# Fitting a nanobody to a helix, a loop and a strand

How does one protein grip a surface where greasy side chains, acidic groups and exposed backbone lie side by side? The first need covering, while the others give up water reluctantly unless they are offered a polar partner. That was the problem posed by a helix, a loop and a strand on our target, an AsnC family transcriptional regulator from Primorskyibacter.

The target sequence: MTTCVFVQIRCKPGTTYLVADAIALKEIHSELYSTSGEYDLLMKLYIPEGEDVGKFINSHMLDIDGLERTMTTMTFKAF

The starting nanobody: QVQLQESGGGLVQPGGSLRLSCAASGSTSSINLMGWYRQAPGKQRELVAAITYRGYTRYADSVKGRFTISRDNAKNTVYLQMNSLKPEDTAVYYCTARGRGSSEKYWGQGTQVTVSS

In silico complex, binder last:
């Protein structure tokens, strides 16, 4: 059973497109958008069965230049 | 909808070169990621190379230094220059495309590359 999560991503000034391209090249996301407000990007992804959510996200995101912080929202049930 | 048309596959001797091309048509205005995957008999499909609209690239470790991905954004076309080909590069090569914000990934029909003496 895969787990759907949303990750809000804050990028350093001027780096949003760089961060978005780095994520696109990793192909871990199902959807990726720029957003208004406190965060710059919103990513939807499915965590592979048996993977730790935090570890999976960190292992793909730690090497991305321009990434300032992330906030992960877990989901439980779709309606 | 996006349609992908591949060309350039074939039979080549070890150490040879091939250039694959893939043209995208249809609703192409939002395509960001284009790339190539390959699948050898009995193996899982694997990434070979990918390139974003802005020109950022990723390569599988097994092809770094030998393969080069490029694209022509005006033609919505991606290319894969394959040099120093080895028998282990034998596979069906699939072109892929993916739009900005879309979860949908488009695939070509595949083109056979065979490296054999």
């Amino acid at each position: 059973m895969t787990t759907c999560v949303f990750v809000q991503i804050r990028c350093k000034p001027g780096t949003t497109y760089l961060v978005a391209d780095a994520i696109a090249l990793k192909e871990i996301h199902s959807e990726l958008y720029s957003t208004s407000g406190e965060y710059d990007l919103l990513m939807k992804l499915y965590i592979p069965e048996g993977e730790d959510v935090g570890k999976f996200i960190n292992s793909h995101m730690l090497d991305i230049d321009g990434l300032e912080r992330t906030m992960t929202t877990m989901t439980f049930k779709a309606f | 909808q996006v349609q992908l048309q591949e060309s350039g596959g074939g039979l080549v001797q070890p150490g040879g070169s091939l250039r694959l091309s893939c043209a995208a048509s249809g609703s192409t205005s939002s395509i960001n990621l284009m790339g190539w995957y390959r699948q050898a008999p009995g193996k899982q499909r694997e990434l070979v190379a990918a390139i974003t609209y802005r020109g950022y690239t990723r390569y599988a470790d097994s092809v770094k230094g030998r393969f080069t991905i490029s694209r022509d954004n005006a033609k919505n076309t991606v290319y894969l220059q394959m040099n120093s080909l080895k028998p282990e590069d034998t596979a069906v090569y699939y072109c892929t495309a993916r739009g900005r914000g879309s979860s949908e990934k488009y695939w070509g029909q595949g083109t056979q590359v065979t490296v054999s003496s």

Every structure and outcome here was a computed prediction, and nothing was measured at the bench.

At the outset, the nanobody's CDR2 loop lay against the target helix, around Y17, L18, D21 and L25. Binder residues L33, Y37 and K105 met E27 in the target loop, and CDR3 reached target H29, S30 and Y33. In each round, a script mutated the best design so far, which we will call the incumbent.

## Round 1: N32->G and S103->I

Binder N32, in CDR1, grazed target D21 and A24, while S103, in CDR3, packed against target S30 and paired with its backbone. Together, N32->G and S103->I were predicted to destabilize the complex. The mutant could not be placed reliably on the target, so there were no contacts to interpret, and neither mutation could be singled out.

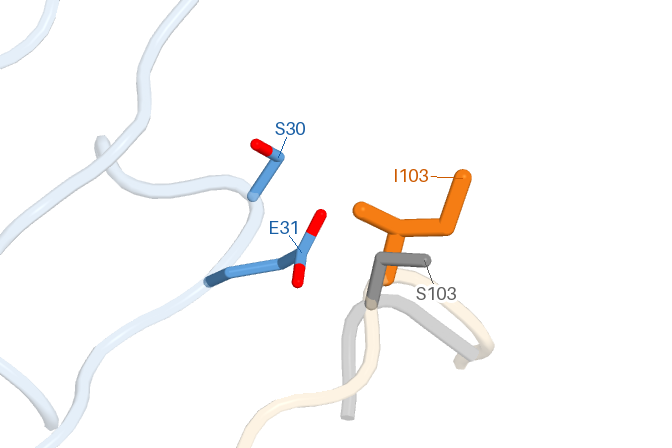
Binder S103->I is shown beside target S30 and E31, with the old side chain gray, the new one orange and target residues blue. In every panel, a dashed line is a polar contact in that particular model; the text follows the consensus of the predictions, so the two can differ.

## Round 2: R54->V

The mutation R54->V replaced a CDR2 arginine that lay against target Y17 and formed a salt bridge with D21. The predicted effect was negative. Again, no trustworthy binding arrangement emerged, though a short, branched valine plausibly lacked the reach or charge to substitute for arginine.

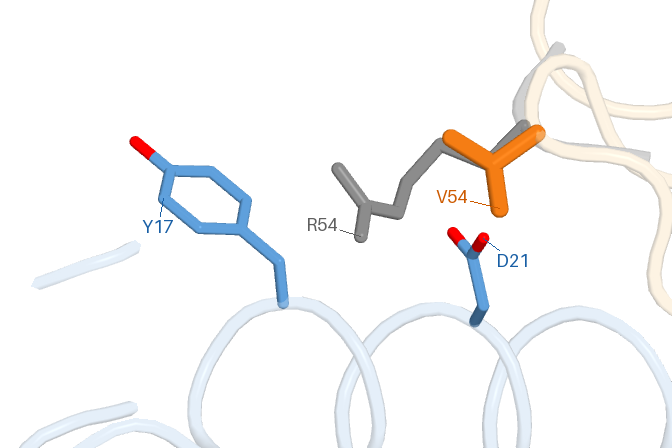
Binder R54->V is shown with target Y17 and D21.

## Round 3: Y56->M

Also in CDR2, Y56 rested on L18 and D21 of the target helix. Y56->M was computed to be favorable, and this design became the incumbent. Methionine kept those contacts and added target A22 and L25. Its flexible, nonpolar chain probably followed the helix surface more closely than a rigid ring could.

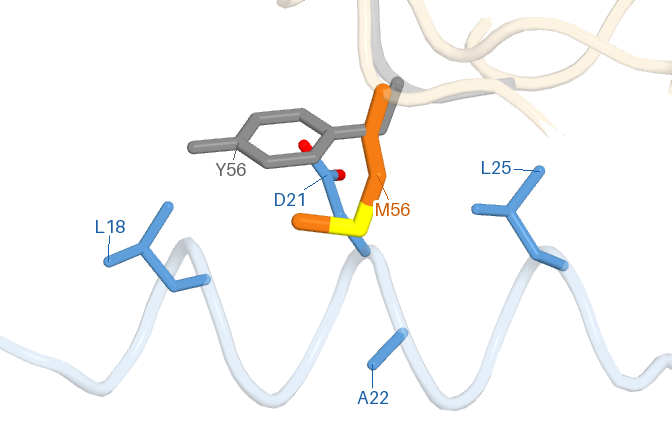
Binder Y56->M is shown with target L18, D21, A22 and L25.

## Round 4: M56->R

Next, M56->R put a charged chain where methionine had covered target L18, D21, A22 and L25. This was predicted to destabilize the complex, and methionine stayed. Arginine reached L18 and D21 but lost A22 and L25, suggesting that this largely greasy patch called for nonpolar character as well as flexibility.

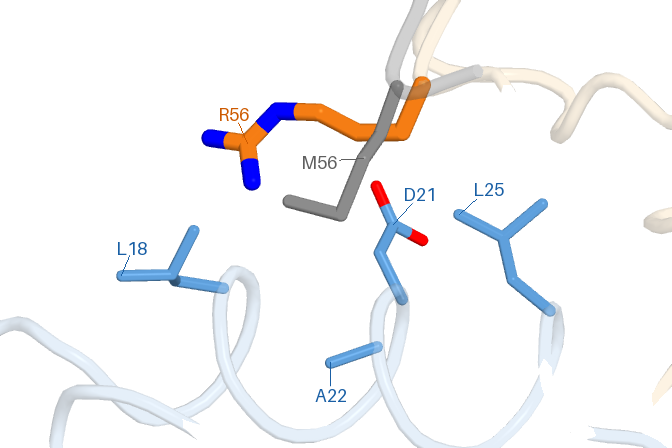
Binder M56->R is shown with target L18, D21, A22 and L25.

## Round 5: R98->Y

In CDR3, R98 leaned on target H29 and hydrogen-bonded to the backbone of H29 and S30. For R98->Y, the predicted effect was negative. Tyrosine retained only the bond to H29, although binder R54 regained a salt bridge with target D21. A lone hydroxyl was probably a poor replacement for arginine's spread of hydrogen-bond donors.

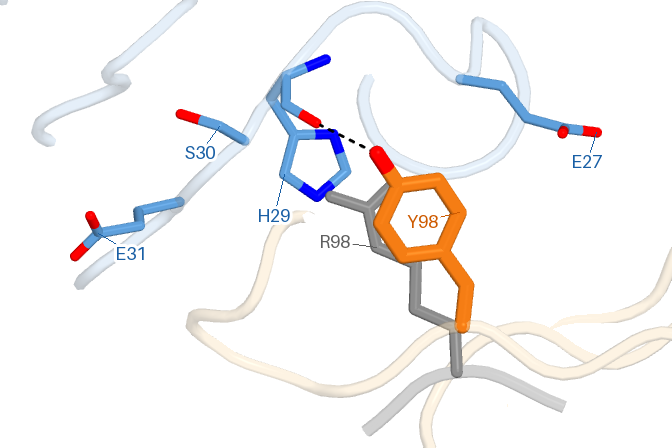
Binder R98->Y is shown with target E27, H29, S30 and E31.

## Round 6: R58->I and R98->T

Binder R58, in CDR2, lay against target L25 and bonded to its backbone, much as R98 engaged the backbone of target H29 and S30. The combination of R58->I and R98->T was computed to be unfavorable.

Isoleucine kept the packing without the hydrogen bond, and threonine merely brushed target E27. A new bond from binder S103 to the target H29 backbone apparently did not compensate. Either lost arginine, or both, could have been responsible.

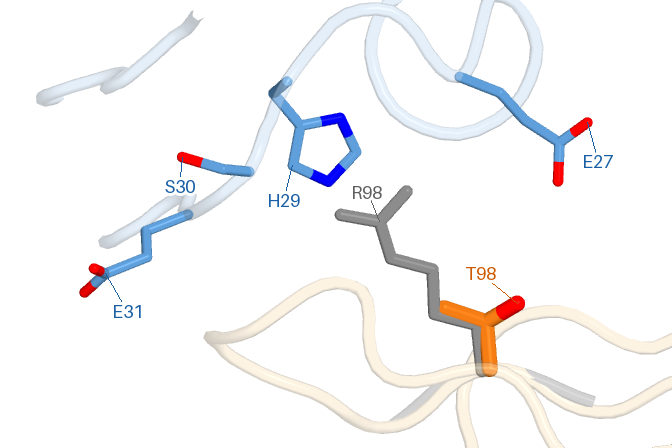
Binder R98->T is shown with target E27, H29, S30 and E31.

## Round 7: M56->Y and K105->R

Here M56->Y restored tyrosine where methionine had covered target L18, D21, A22 and L25, while K105->R changed a CDR3 lysine salt-bridged to target E27. The pair was predicted to destabilize the complex.

Arginine preserved that bridge, and binder R54 gained one with target D21, but tyrosine lost A22 and L25. Given round 3, the lost helix packing was the likelier cause.

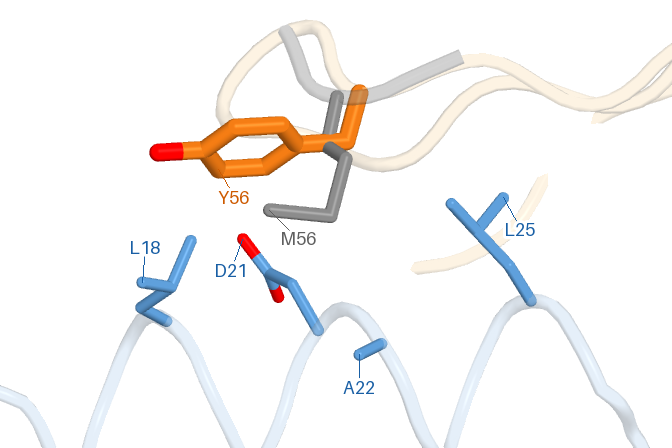
Binder M56->Y is shown with target L18, D21, A22 and L25.

## Round 8: T57->Y and G101->Y

Binder T57, in CDR2, only skimmed target L25, whereas G101, in CDR3, bonded through its backbone to target Y33. With T57->Y and G101->Y, the predicted effect was negative.

Both tyrosines made only glancing contact, the hydrogen bond disappeared, and binder R54 stopped packing against target D21. The loop may have needed glycine's freedom to approach the strand, though the paired mutations left that uncertain.

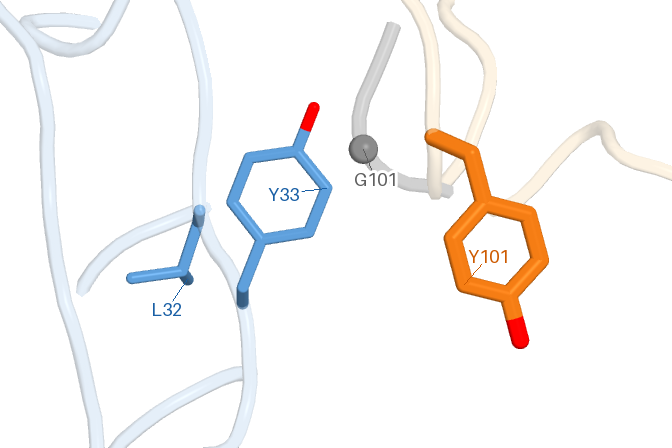
Binder G101->Y is shown with target L32 and Y33.

## Round 9: S102->R and K105->R

Within CDR3, S102 lightly touched target S30, and K105 paired with the charge of target E27. S102->R with K105->R was predicted to stabilize the complex, and both joined M56 in the incumbent.

R105 kept the salt bridge, while R102 only grazed target S30, E31 and Y33. More happened around them: binder G101 paired with the backbone of target L32, and binder S103 bonded to target H29. Meanwhile, binder M56 lost target L18, and R98 gave up its packing against target H29 and its bond to S30. The benefit may have come from CDR3 settling differently along the strand, but it could not be assigned to either mutation alone.

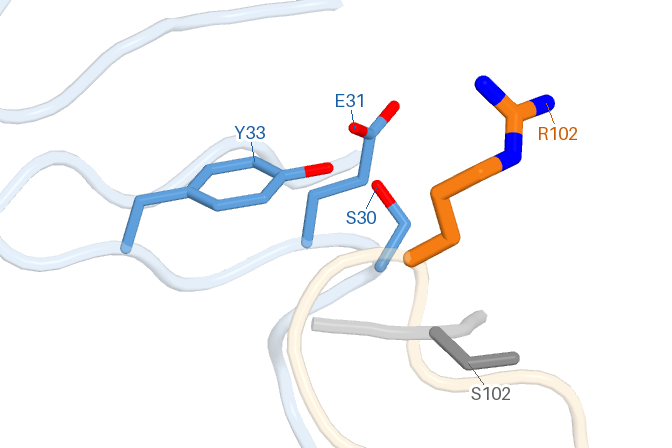
Binder S102->R is shown with target S30, E31 and Y33.

## Round 10: L33->V

In CDR1, L33->V shortened a side chain that had rested against target E27. The predicted effect was essentially neutral, so leucine remained. Valine packed against target A24 instead, and binder M56 recovered target L18, in what looked like an even exchange.

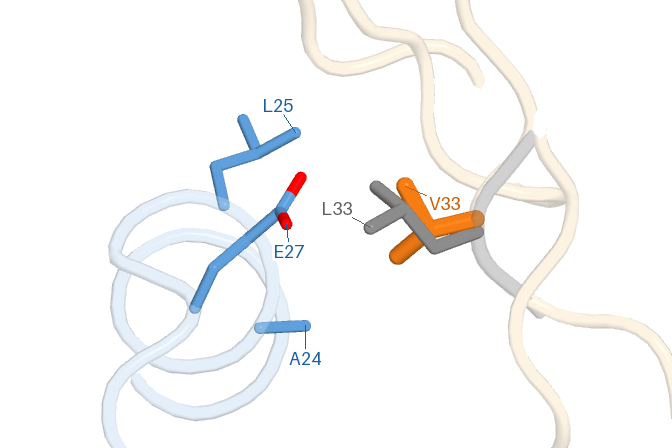
Binder L33->V is shown with target A24, L25 and E27.

## Round 11: S103->A

Binder S103 was now hydrogen-bonded to target H29, and S103->A removed its hydroxyl. The mutation was computed to be favorable and was carried forward.

Alanine packed against H29 and restored the backbone pairing with target S30. Binder R102 also settled against target E31, and M56 regained target L18. A serine hydrogen bond must compete with water, so a small methyl group that let the backbones meet may have been the better bargain.

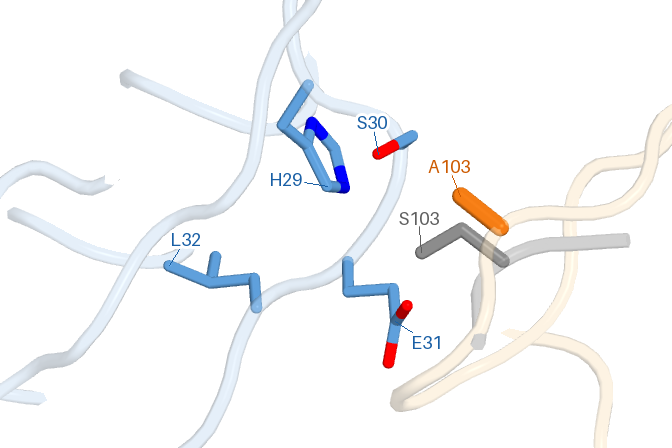
Binder S103->A is shown with target H29, S30, E31 and L32.

## Round 12: G99->L

The CDR3 residue G99 had no persistent contact with the target. G99->L was predicted to destabilize the complex severely. Leucine found no steady partner either, and binder A103 lost its packing against target H29. That alone hardly explained so large an effect; perhaps glycine permitted a loop shape that leucine could not adopt.

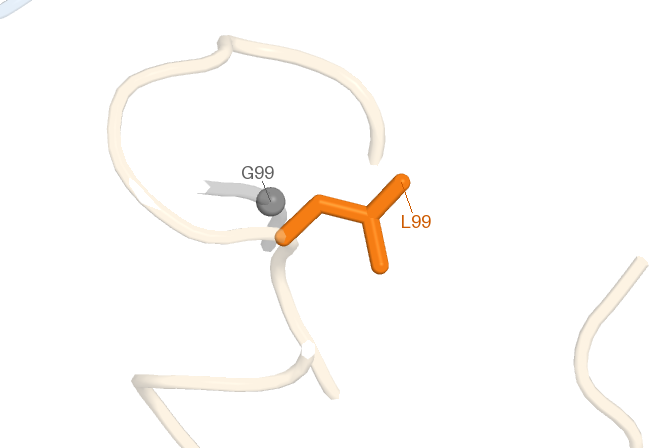
Binder G99->L is shown, with no target residue near enough to draw.

## Round 13: S30->R and E104->L

The binder's own S30, in CDR1, and E104, in CDR3, both lacked lasting target contacts. S30->R with E104->L left the predicted stability about the same, and neither was kept. The new side chains also failed to engage the target, which probably explained why these changes in charge mattered so little.

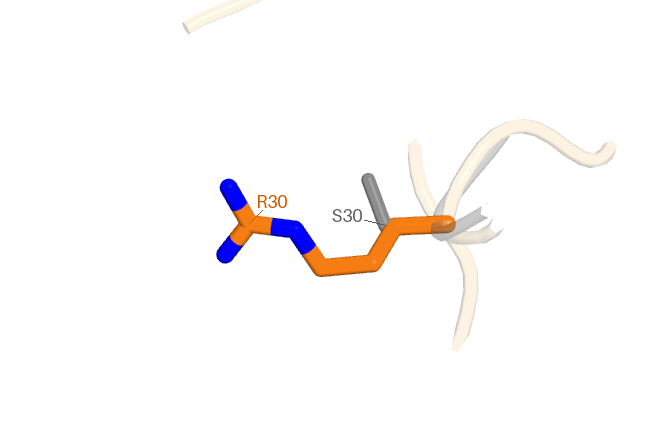
Binder S30->R is shown, with no target residue near enough to draw.

## Round 14: M56->Y and R102->S

M56->Y and R102->S returned both positions to their starting residues. Methionine had covered target L18, D21, A22 and L25, and arginine had lain against target E31. The predicted effect was strongly negative.

Tyrosine again lost A22 and L25, and serine scarcely reached target S30 and E31. Binder G101 traded its backbone pairing with target L32 for a bond to Y33, and A103 came off target H29, although binder R98 recovered its original contacts. The drop exceeded that in round 7, hinting that R102 mattered too, though it was never changed alone.

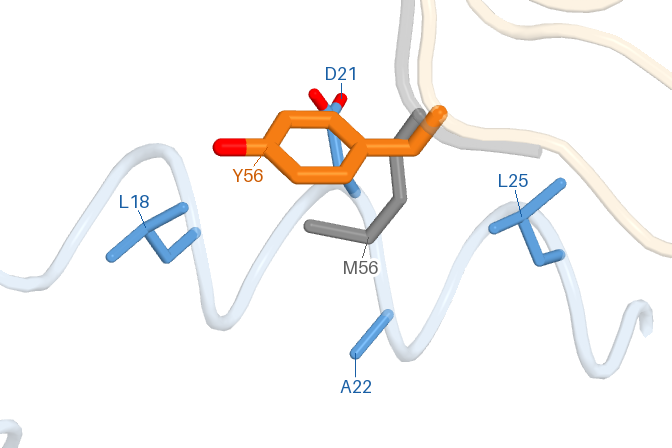
Binder M56->Y is shown with target L18, D21, A22 and L25.

## Round 15: M56->R

M56->R came up again, now alongside the revised CDR3, with methionine still spanning target L18, D21, A22 and L25. It was computed to be unfavorable. Arginine bonded to the L18 backbone and lay against D21, but the new hydrogen bond apparently could not repay the lost nonpolar packing.

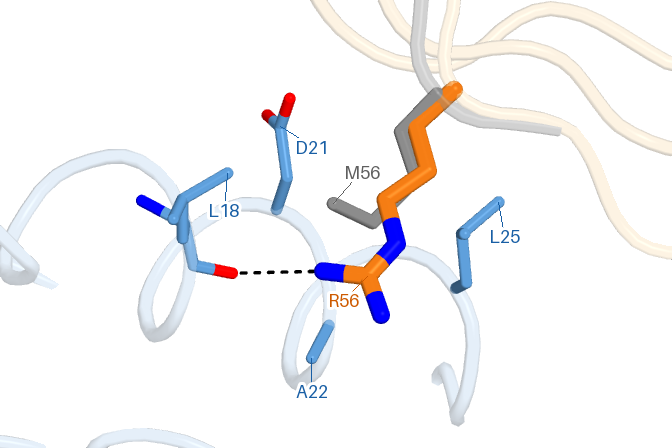
Binder M56->R is shown with target L18, D21, A22 and L25.

## Round 16: E104->L

This time E104->L came alone, at a binder position with no steady target partner. The computed stability hardly moved, and glutamate stayed. Leucine made no lasting contact either. Read with round 13, this suggested that binder S30->R had also been close to neutral.

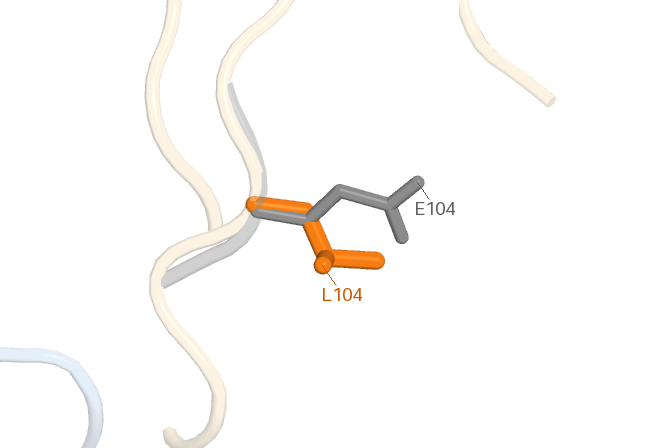
Binder E104->L is shown, with no target residue near enough to draw.

## Round 17: A50->I and I51->D

The CDR2 neighbors A50 and I51 each made marginal contact with target L25. A50->I with I51->D was predicted to make little difference, and the incumbent stood.

The new isoleucine packed against target L25 and E27, binder Y37 gained packing against E27, and the aspartate remained peripheral. Added packing may have been offset by the cost of a charge at a formerly hydrophobic position, but the contacts could not settle that.

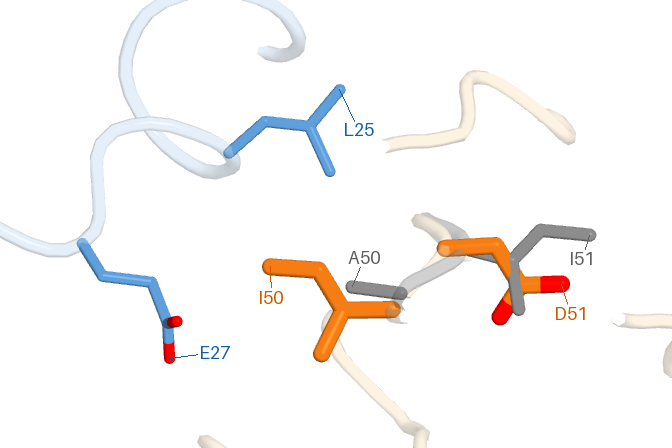
Binder A50->I and I51->D are shown with target L25 and E27.

## Round 18: T57->P and G101->Q

Binder T57 still skimmed target L25, while G101 paired with the backbone of target L32. Introducing T57->P and G101->Q was predicted to destabilize the complex.

Proline touched L25 just as lightly, and glutamine packed against target Y33 but lost the backbone pairing. That loss was a plausible cause, although proline could also have strained CDR2.

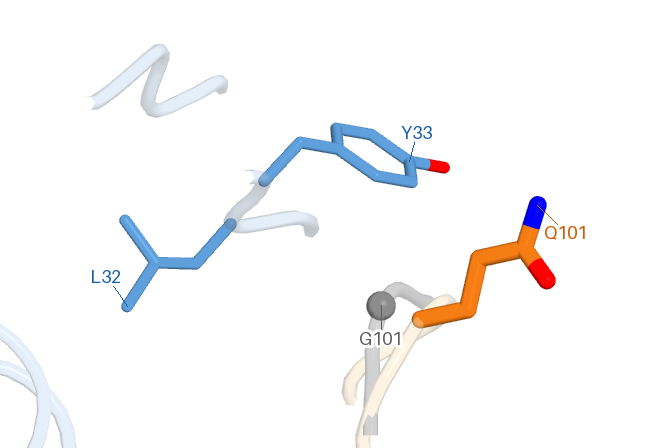
Binder G101->Q is shown with target L32 and Y33.

## Round 19: G101->R and R102->N

G101->R and R102->N changed the glycine bonded to the target L32 backbone and the arginine resting on target E31. Together they were computed to be highly unfavorable.

R101 lay against target Y33 without the backbone bond, N102 only brushed target S30 and E31, and binder A103 lost its packing against target H29. The fit of CDR3 seemed to have loosened along this whole stretch, with neither mutation separately accountable.

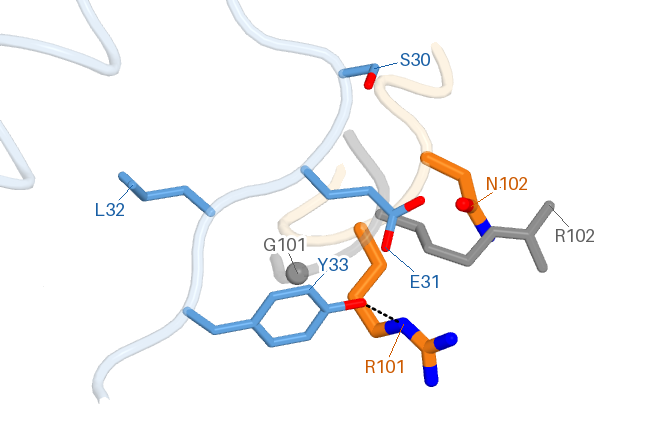
Binder G101->R and R102->N are shown with target S30, E31, L32 and Y33.

## What the predictions favored

The best design overall was the incumbent from round 11, carrying Y56->M, S102->R, S103->A and K105->R. It was predicted to form a far more favorable complex than the starting nanobody, with moderate confidence in the modelled interface.

Its sequence: QVQLQESGGGLVQPGGSLRLSCAASGSTSSINLMGWYRQAPGKQRELVAAITYRGMTRYADSVKGRFTISRDNAKNTVYLQMNSLKPEDTAVYYCTARGRGRAERYWGQGTQVTVSS

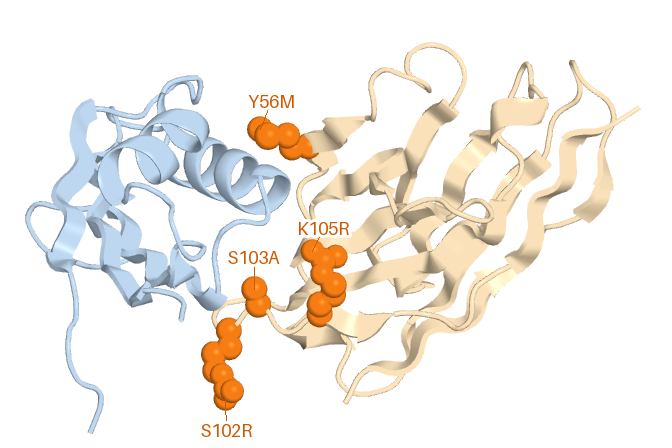
The whole final complex is shown with the target pale blue, the binder pale orange and the side chains that differ from the start as orange spheres.

On the target helix, the predictions favored a flexible, nonpolar side chain at binder position 56, where methionine reached target A22 and L25 as tyrosine and arginine did not. Polar binder residues surrounded it: T52 bonded to target D21, R54 lay against target Y17 and D21, and R58 bonded to the target L25 backbone. In the target loop, E27 received packing from binder L33, a hydrogen bond from framework Y37 and a positive charge from position 105, where either lysine or arginine formed the salt bridge.

Toward the strand, the predictions favored a CDR3 that could bring backbone to backbone. Small residues did this, with binder G101 pairing with target L32 and A103 with target S30. Beside them, binder R98 bonded to the target H29 backbone and R102 rested on target E31.

The changes to avoid, by these predictions, were giving up methionine at binder position 56, trading away the arginines at 54 and 98, and adding bulk at G99, even though it had no steady target contact. Replacing R58 or R102, or putting large side chains at 101 or 103, also looked costly, but only paired mutations spoke to those. Overall, this target was predicted to prefer nonpolar cover for its helix, polar partners for its acids, and small residues where the binder met its strand.